Nanobody variants against an acetolactate synthase small subunit

The surface this nanobody covers on the Brevibacillus acetolactate synthase small subunit takes in several strands, one side of a helix and the neighbouring loops. It offers hydrophobic side chains alongside polar ones and exposed backbone. All structures and binding effects here come from computation, not from experiment.

Target sequence: MNEQTIQMMVVNHPATFIRILGVYSRRGIRIDRMSINRADQQHLSNVRITVQCDSSMIDQLIKQLAKQIDVINVFKCSDRNIASKNNNQTKE

Starting nanobody: EVQLVESGGGLVQPGGSLTLSCAASGSTFGLNTMAWYRQAPGKKRELVAGITRGGSRFYADSVKGRFTISRDNAKNSVYLQMNSLRAEDTAVYYCAVARIYYDPSWHWGQGTLVTVSS

A model of the two together, with the target as the first chain:
């Protein structure tokens, strides 16, 4: 059981966040942390939700989130270091 | 491989209307959101409108009330109806599709030029 963070871009309609949280609730998944930040365009929001789960559970959760009407993209970001942008290329 | 075929760009007068269309073909498995972005010279590419597979629509503030996005899921096609066009809408418009999965990577069309001038 590992800490996993799922990141989504979502359409910011009134019911969006309740619908997303419902996916977690109906599957009995406890949320450790959640953040919502508006994108510059007010109609989109970045959502990050941190849970304790294994790899098969996270894949199923992502598939369920992907079916929600307001979800644009959804991906797991807990298996990478934050901002893992360093290339293995030579540093000149 | 997904292929995007865009059409409908052109020259139009201020206050006029134009309809853009884009069809995704080839490897369409996993496509979820279809959208339009635009880029004017010297500016960064910005979202114009999008629509999820489930039909949820979203618009940039600058086009809300003037533009309408729609899609035909069976054809993997997206349409942008642009009304009350202004000079500031002049840009290259890009069809964009997103797969649901890995990270928020858009797949881009080649773009179609919309010019709004008298």
């Amino acid at each position: 059981m590992n800490e996993q963070t799922i990141q989504m871009m979502v359409v910011n309609h009134p019911a969006t966040f309740i619908r997303i949280l419902g996916v977690y609730s109906r599957r009995g998944i406890r949320i450790d942390r959640m953040s919502i930040n508006r994108a510059d365009q007010q109609h989109l929001s970045n959502v990050r939700i941190t849970v304790q789960c294994d790899s098969s559970m996270i894949d199923q959760l992502i598939k369920q989130l992907a079916k929600q009407i307001d979800v644009i993209n959804v991906f797991k970001c807990s298996d990478r270091n934050i901002a893992s942008k360093n290339n293995n290329q030579t540093k000149e | 491989e997904v292929q995007l075929v865009e059409s409908g760009g052109g020259l139009v007068q201020p206050g006029g209307s134009l309809t853009l269309s884009c069809a995704a073909s080839g490897s369409t498995f996993g496509l979820n959101t279809m959208a339009w972005y635009r880029q004017a010279p010297g500016k960064k590419r910005e979202l114009v409108a999008g629509i999820t597979r489930g039909g949820s629509r979203f618009y940039a503030d600058s086009v809300k009330g003037r533009f309408t996005i729609s899609r035909d899921n069976a054809k993997n096609s997206v349409y942008l109806q642009m009304n009350s066009l202004r000079a500031e809408d002049t840009a290259v418009y890009y069809c964009a599709v997103a797969r649901i999965y890995y990270d928020p990577s858009w797949h881009w069309g080649q773009g179609t030029l919309v010019t709004v001038s008298s």

Numbering is sequential along each chain and follows no antibody scheme. At the start, the binder's CDR1 meets target Val71 and Ile72, CDR2 reaches from target Ile69 to His13 and His43, and CDR3 covers target Ile62, Ala66, Val74 and Phe75. Each variant is made from the best binder so far, called the template, and compared with it.

Should leucine in place of Tyr59 be adopted, the target is predicted to be held more tightly. Either residue at this CDR2 position hydrogen-bonds through its backbone to target His43, so the local contact does not explain the gain. Elsewhere, binder Pro104 now rests against target Met9. Leu59 joins the template.

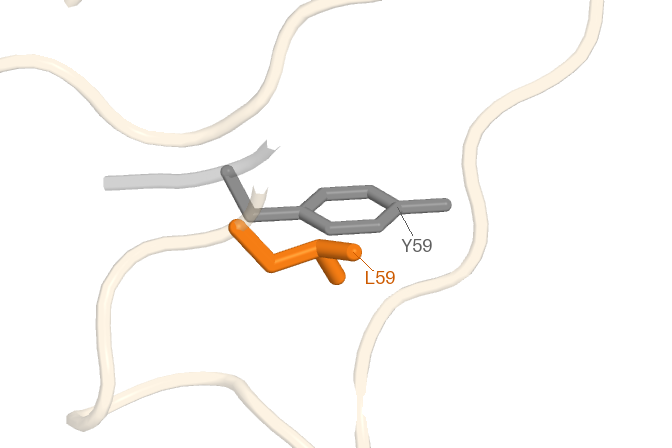
Leucine in place of Tyr59, with the old side chain gray and the new one orange; target residues, blue in close-ups, are too distant to appear here. The close-ups each come from a single predicted structure, whose polar contacts are dashed; a bond that most other predictions lack is treated as absent in the text.

The variant with aspartate in place of Asn32 is set against the template, and its computed binding is far inferior. In CDR1, Asn32 hydrogen-bonds to the backbone of target Val71 and Ile72, whereas aspartate makes no lasting contact. Aspartate has nearly the same shape but carries a charge and lacks the amide's hydrogen-bond donor, which this stretch of backbone probably needs. Asn32 stays.

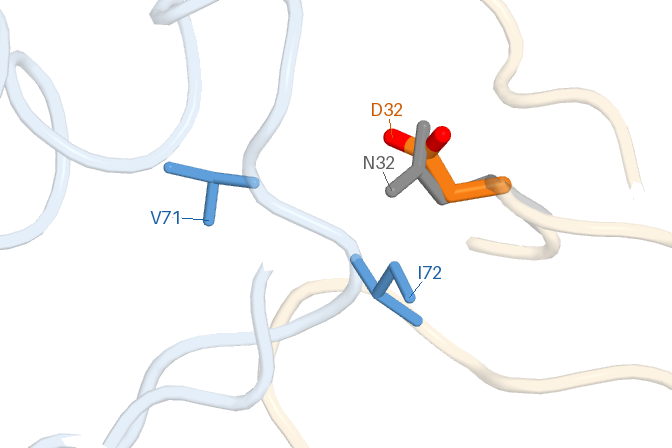
Aspartate in place of Asn32, beside target Val71 and Ile72.

The binder with tryptophan in place of Phe58 is predicted to underperform the template by a wide margin. Phe58, in CDR2, sits against a hydrophobic cluster of target Val11, Leu44 and Ile72. With tryptophan, the binder cannot be placed reliably on the target. The larger ring may simply not fit, and the change is dropped.

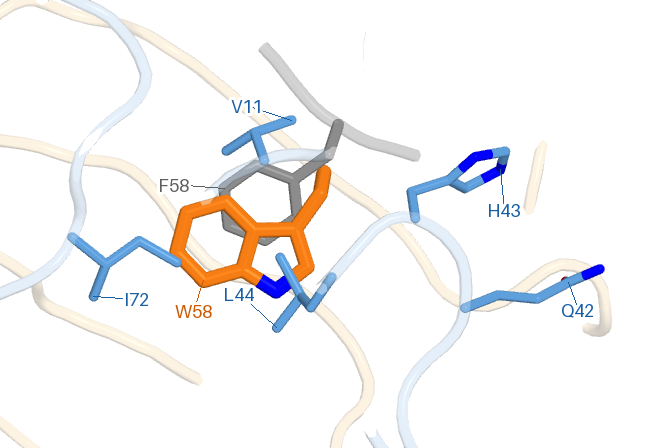
Tryptophan in place of Phe58, with target Val11, His43, Leu44 and Ile72.

In a word, the prediction for isoleucine in place of Asn32 is worse. Isoleucine leans on target Asn73, but its side chain cannot hydrogen-bond to the target backbone. The binder shifts, gaining contacts around target Ile72 while CDR2 loses hydrogen bonds to target His13 and His43. Nonpolar packing seems a poor substitute for the amide, and the template is unchanged.

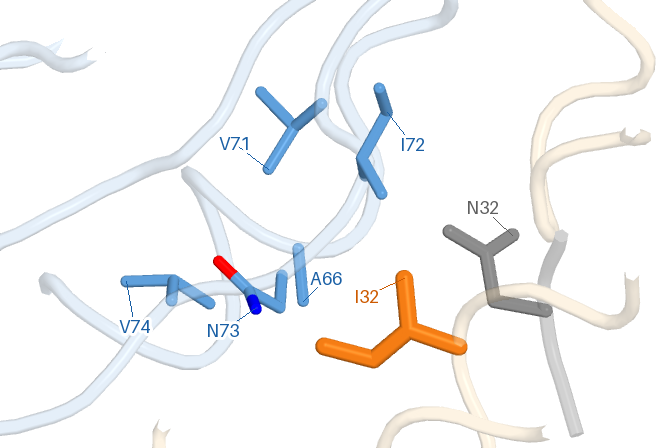
Isoleucine in place of Asn32, near target Val71, Ile72 and Asn73.

Isoleucine in place of Thr33, modelled against the target: a large regression from the template. This CDR1 threonine only grazes target Ile72, yet the variant has no dependable binding position. There may be too little room for isoleucine, or the hydroxyl may help shape the loop. Thr33 is kept.

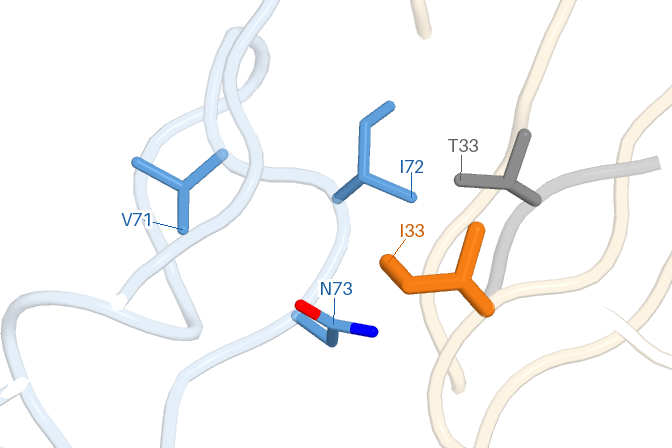
Isoleucine in place of Thr33, with target Val71, Ile72 and Asn73.

Swapped into the template, serine in place of Tyr101 severely impairs predicted binding. The CDR3 tyrosine lies across target Ile62 and Ala66 on the helix and Val74 on the adjacent strand. Serine is probably too small and polar to cover this patch, and the modelled complex becomes uncertain. Tyr101 remains.

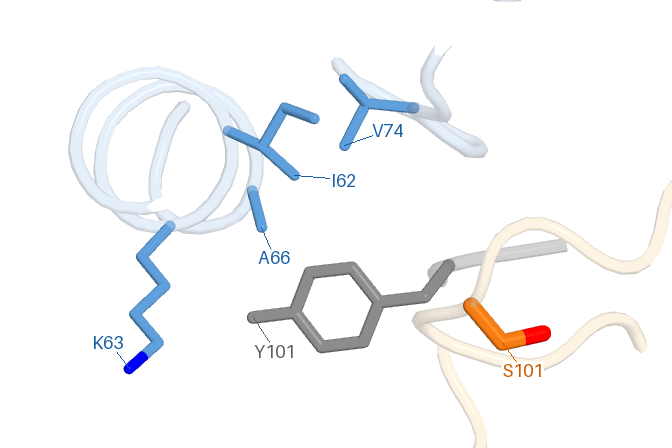
Serine in place of Tyr101, overlaid on the template's pose, with target Ile62, Lys63, Ala66 and Val74.

Should arginine in place of Gly54 be adopted, a tighter hold on the target is expected. Glycine at this CDR2 position just brushes target Ile69. Arginine lies along target Lys67 and Ile69 and hydrogen-bonds to the Lys67 backbone. Its long stem and polar tip appear to suit the end of the helix, despite the lysine's like charge. Binder Tyr101 loses contact with target Val74, and binder Pro104 with target Met9, but Arg54 is carried forward.

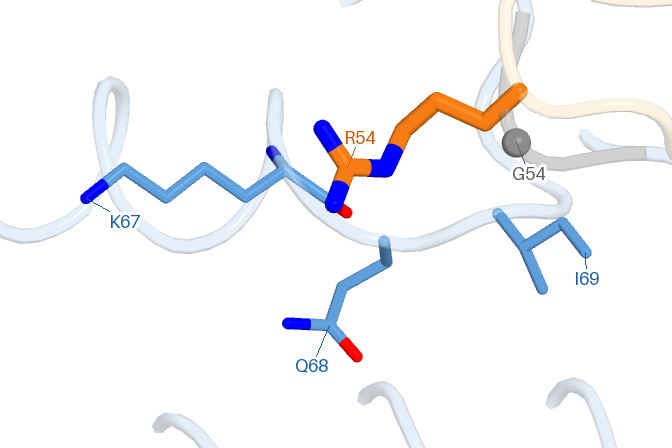
Arginine in place of Gly54, beside target Lys67, Gln68 and Ile69.

Set against the template, the variant with methionine in place of Asn32 shows inferior computed binding. The hydrogen bonds to target Val71 and Ile72 disappear, and methionine finds no stable partner. Binder Arg53 and Asp103 pick up target Ala66 and Lys85 respectively, while binder Arg54 stops packing against target Lys67. The missing amide is again the likely cause, and asparagine stays.

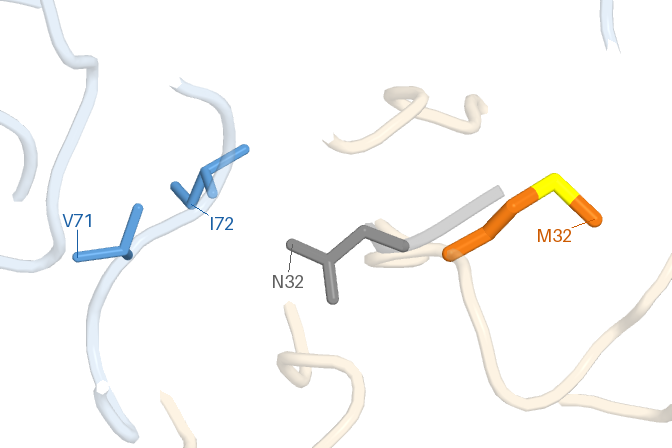
Methionine in place of Asn32, with target Val71 and Ile72.

The binder with phenylalanine in place of Arg99 and serine in place of Tyr102 is predicted to outbind the template. Both changes are in CDR3. Position 99 still only skims target Ile72 and Asn73, and position 102 keeps its backbone hydrogen bond to Asn73. Binder Tyr101 regains target Val74, which may reflect a better-seated loop. Neither change can be credited alone, and both enter the template.

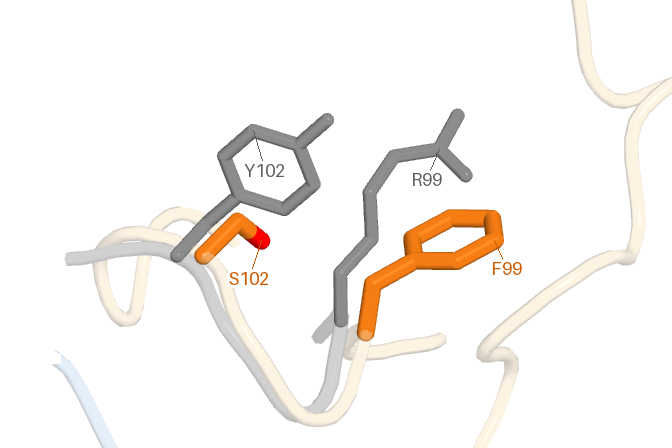
Phenylalanine in place of Arg99 and serine in place of Tyr102.

For glutamate in place of Pro104 together with glycine in place of Ser105, the one-word prediction is better. In CDR3, proline's packing against target Phe75 is lost, glutamate makes no persistent contact, and glycine comes just within reach of target Asn73. In the framework, a hydrogen bond to target Gln41 passes from binder Tyr37 to the backbone of binder Leu47. These contacts do not clearly explain the gain. Both changes are kept.

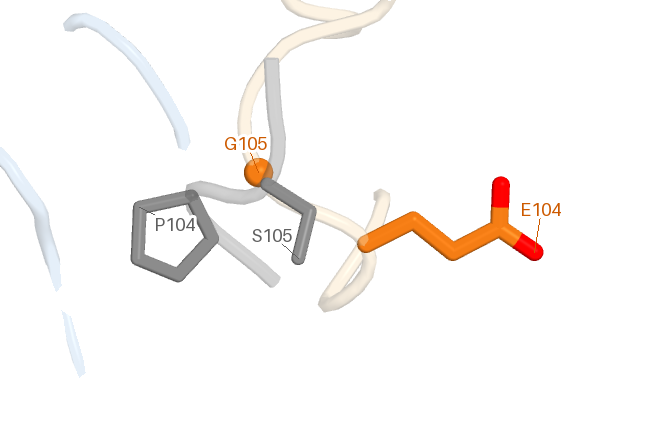
Glutamate in place of Pro104 and glycine in place of Ser105, with the old binder overlaid on the new pose.

Serine in place of Arg57, modelled against the target: essentially no change from the template. This CDR2 residue hydrogen-bonds to target His13 through its backbone, which serine also does, so the side chain seems to matter little. Binder Phe58 loses its contact with target Ile72 at no evident cost. The template retains Arg57.

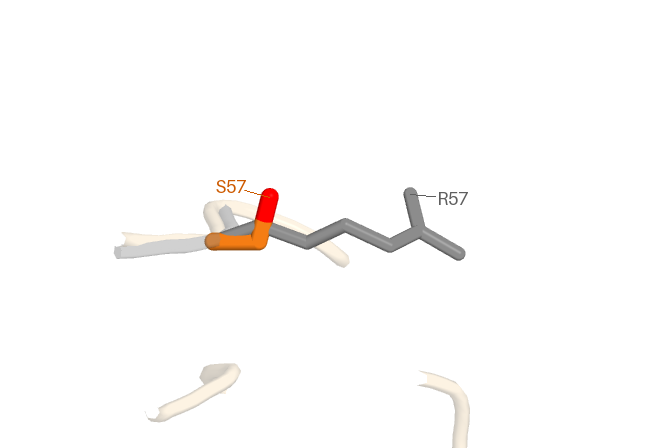
Serine in place of Arg57.

Swapped back into the template, glycine in place of Arg54 impairs predicted binding. The packing and hydrogen bond at target Lys67 vanish, leaving a faint contact with target Ile69, and binder Leu47 loses its bond to target Gln41. This agrees with the earlier comparison at this position, so Arg54 stays.

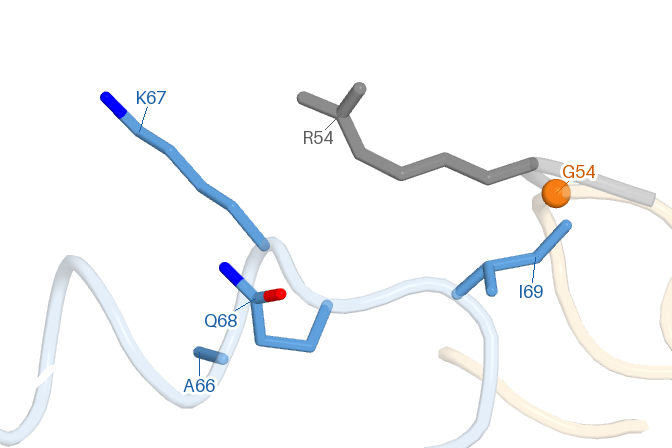
Glycine in place of Arg54, near target Ala66, Lys67, Gln68 and Ile69.

Should tyrosine in place of Trp106 be adopted, the target is predicted to be held far more weakly. This CDR3 tryptophan lightly touches target Met9, Leu44 and Ile72, while tyrosine reaches only Leu44. Such light contacts hardly account for so large a loss; the bigger ring may also shield the hydrophobic strands or brace CDR3. Trp106 is retained.

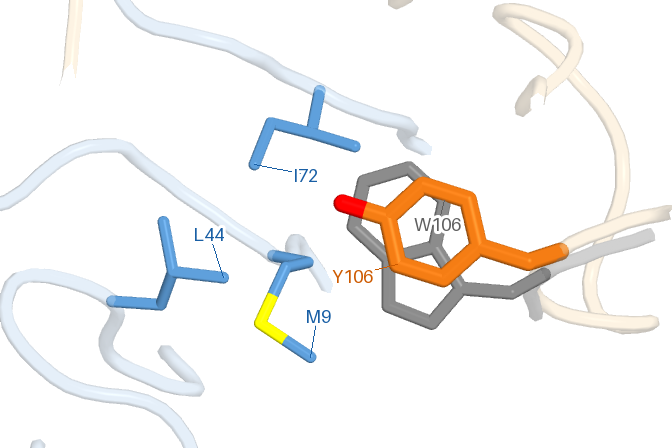
Tyrosine in place of Trp106, with target Met9, Leu44 and Ile72.

The variant with tyrosine in place of Arg54 and proline in place of Glu104 is compared with the template, and its modelled binding is inferior. Tyrosine still lies against target Lys67 and Ile69 but lacks arginine's hydrogen bond. Proline recovers target Phe75, and binder Ile100 gains packing against target Val74, yet binder Leu47 and Ser102 lose their bonds to target Gln41 and Asn73. The lost hydrogen bonds may outweigh the added packing, though either change could be responsible. Neither is kept.

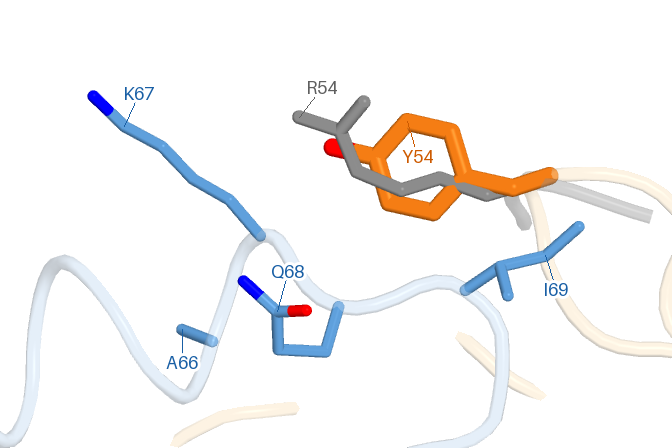
Tyrosine in place of Arg54, near target Ala66, Lys67, Gln68 and Ile69.

The binder with phenylalanine in place of Tyr101 roughly matches the template in predicted binding. Both rings cover target Ile62, Ala66 and Val74. Taken with the serine variant, this suggests that the ring does the work and the hydroxyl is dispensable. The template keeps tyrosine.

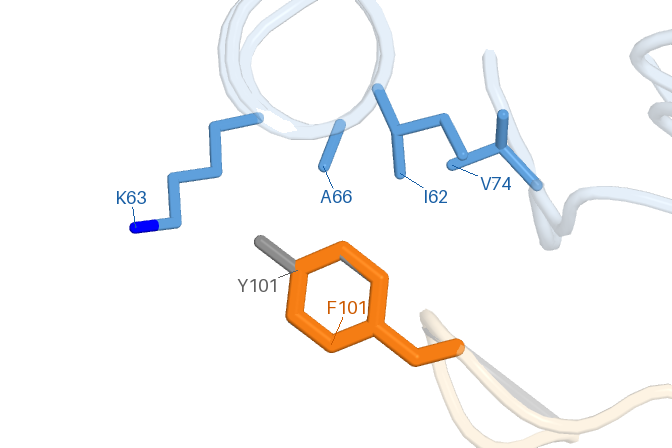
Phenylalanine in place of Tyr101, with target Ile62, Lys63, Ala66 and Val74.

Put briefly, serine in place of Ala98 with lysine in place of Ile100 is predicted to be far worse. The contacts of these CDR3 residues do not show why. Position 98 still grazes target Ile72, and position 100 still meets target Ala66 and pairs backbone to backbone with target Val74. Added polarity and charge may be costly beside this nonpolar surface, but the two effects cannot be separated. Both changes are dropped.

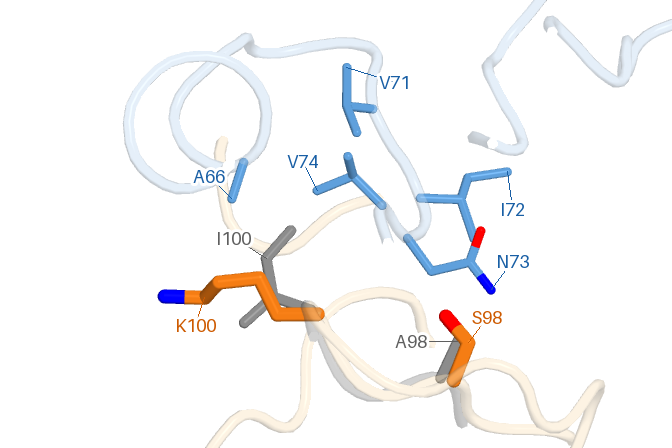
Serine in place of Ala98 and lysine in place of Ile100, near target Ala66, Ile72 and Val74.

Tyrosine in place of both Leu59 and Ser102, modelled against the target: a regression from the template. Position 59 loses its backbone hydrogen bond to target His43, position 102 keeps its bond to target Asn73, and binder Leu47 loses its bond to target Gln41. The result fits the earlier preference for Leu59, although the share owed to position 102 is unknown. The template stands.

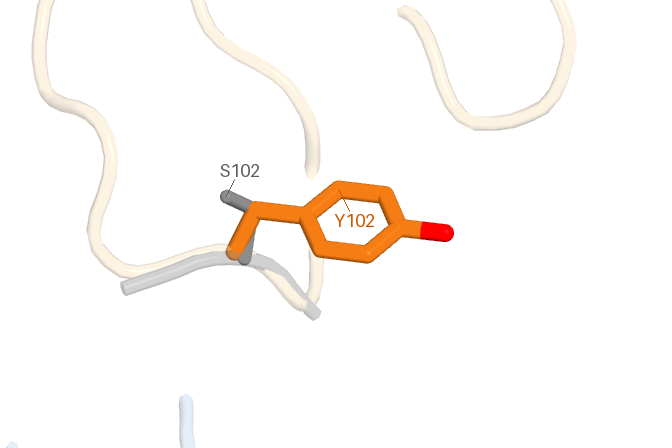
Tyrosine in place of Ser102.

The best design overall carries Arg54, Leu59, Phe99, Ser102, Glu104 and Gly105. Its predicted binding is far better than that of the starting nanobody, and its interface is modelled with confidence.

Final nanobody: EVQLVESGGGLVQPGGSLTLSCAASGSTFGLNTMAWYRQAPGKKRELVAGITRRGSRFLADSVKGRFTISRDNAKNSVYLQMNSLRAEDTAVYYCAVAFIYSDEGWHWGQGTLVTVSS

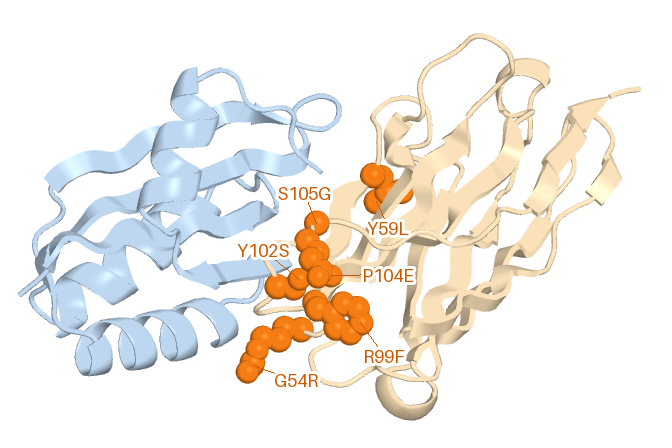
The whole final complex, with the target pale blue, the binder pale orange and the side chains that differ from the start as orange spheres.

The predictions favor a binder that hydrogen-bonds to the target's exposed backbone and covers the hydrophobic patches on either side. For the backbone, that means asparagine at binder position 32, facing target Val71 and Ile72, and arginine at 54, reaching target Lys67. For the patches, it means phenylalanine at 58 against target Val11, Leu44 and Ile72, tryptophan nearby at 106, and tyrosine or phenylalanine at 101 over target Ile62, Ala66 and Val74.

Binder positions 57, 59, 100 and 102 bond through their own backbone. Position 57 accepts arginine or serine, while 59 does better with leucine than tyrosine. Phe99 with Ser102, and Glu104 with Gly105, are favored as pairs. The predictions argue against losing the amide at 32, putting isoleucine at 33, enlarging the ring at 58, removing it at 101, shrinking it at 106, or making Ala98 and Ile100 polar together.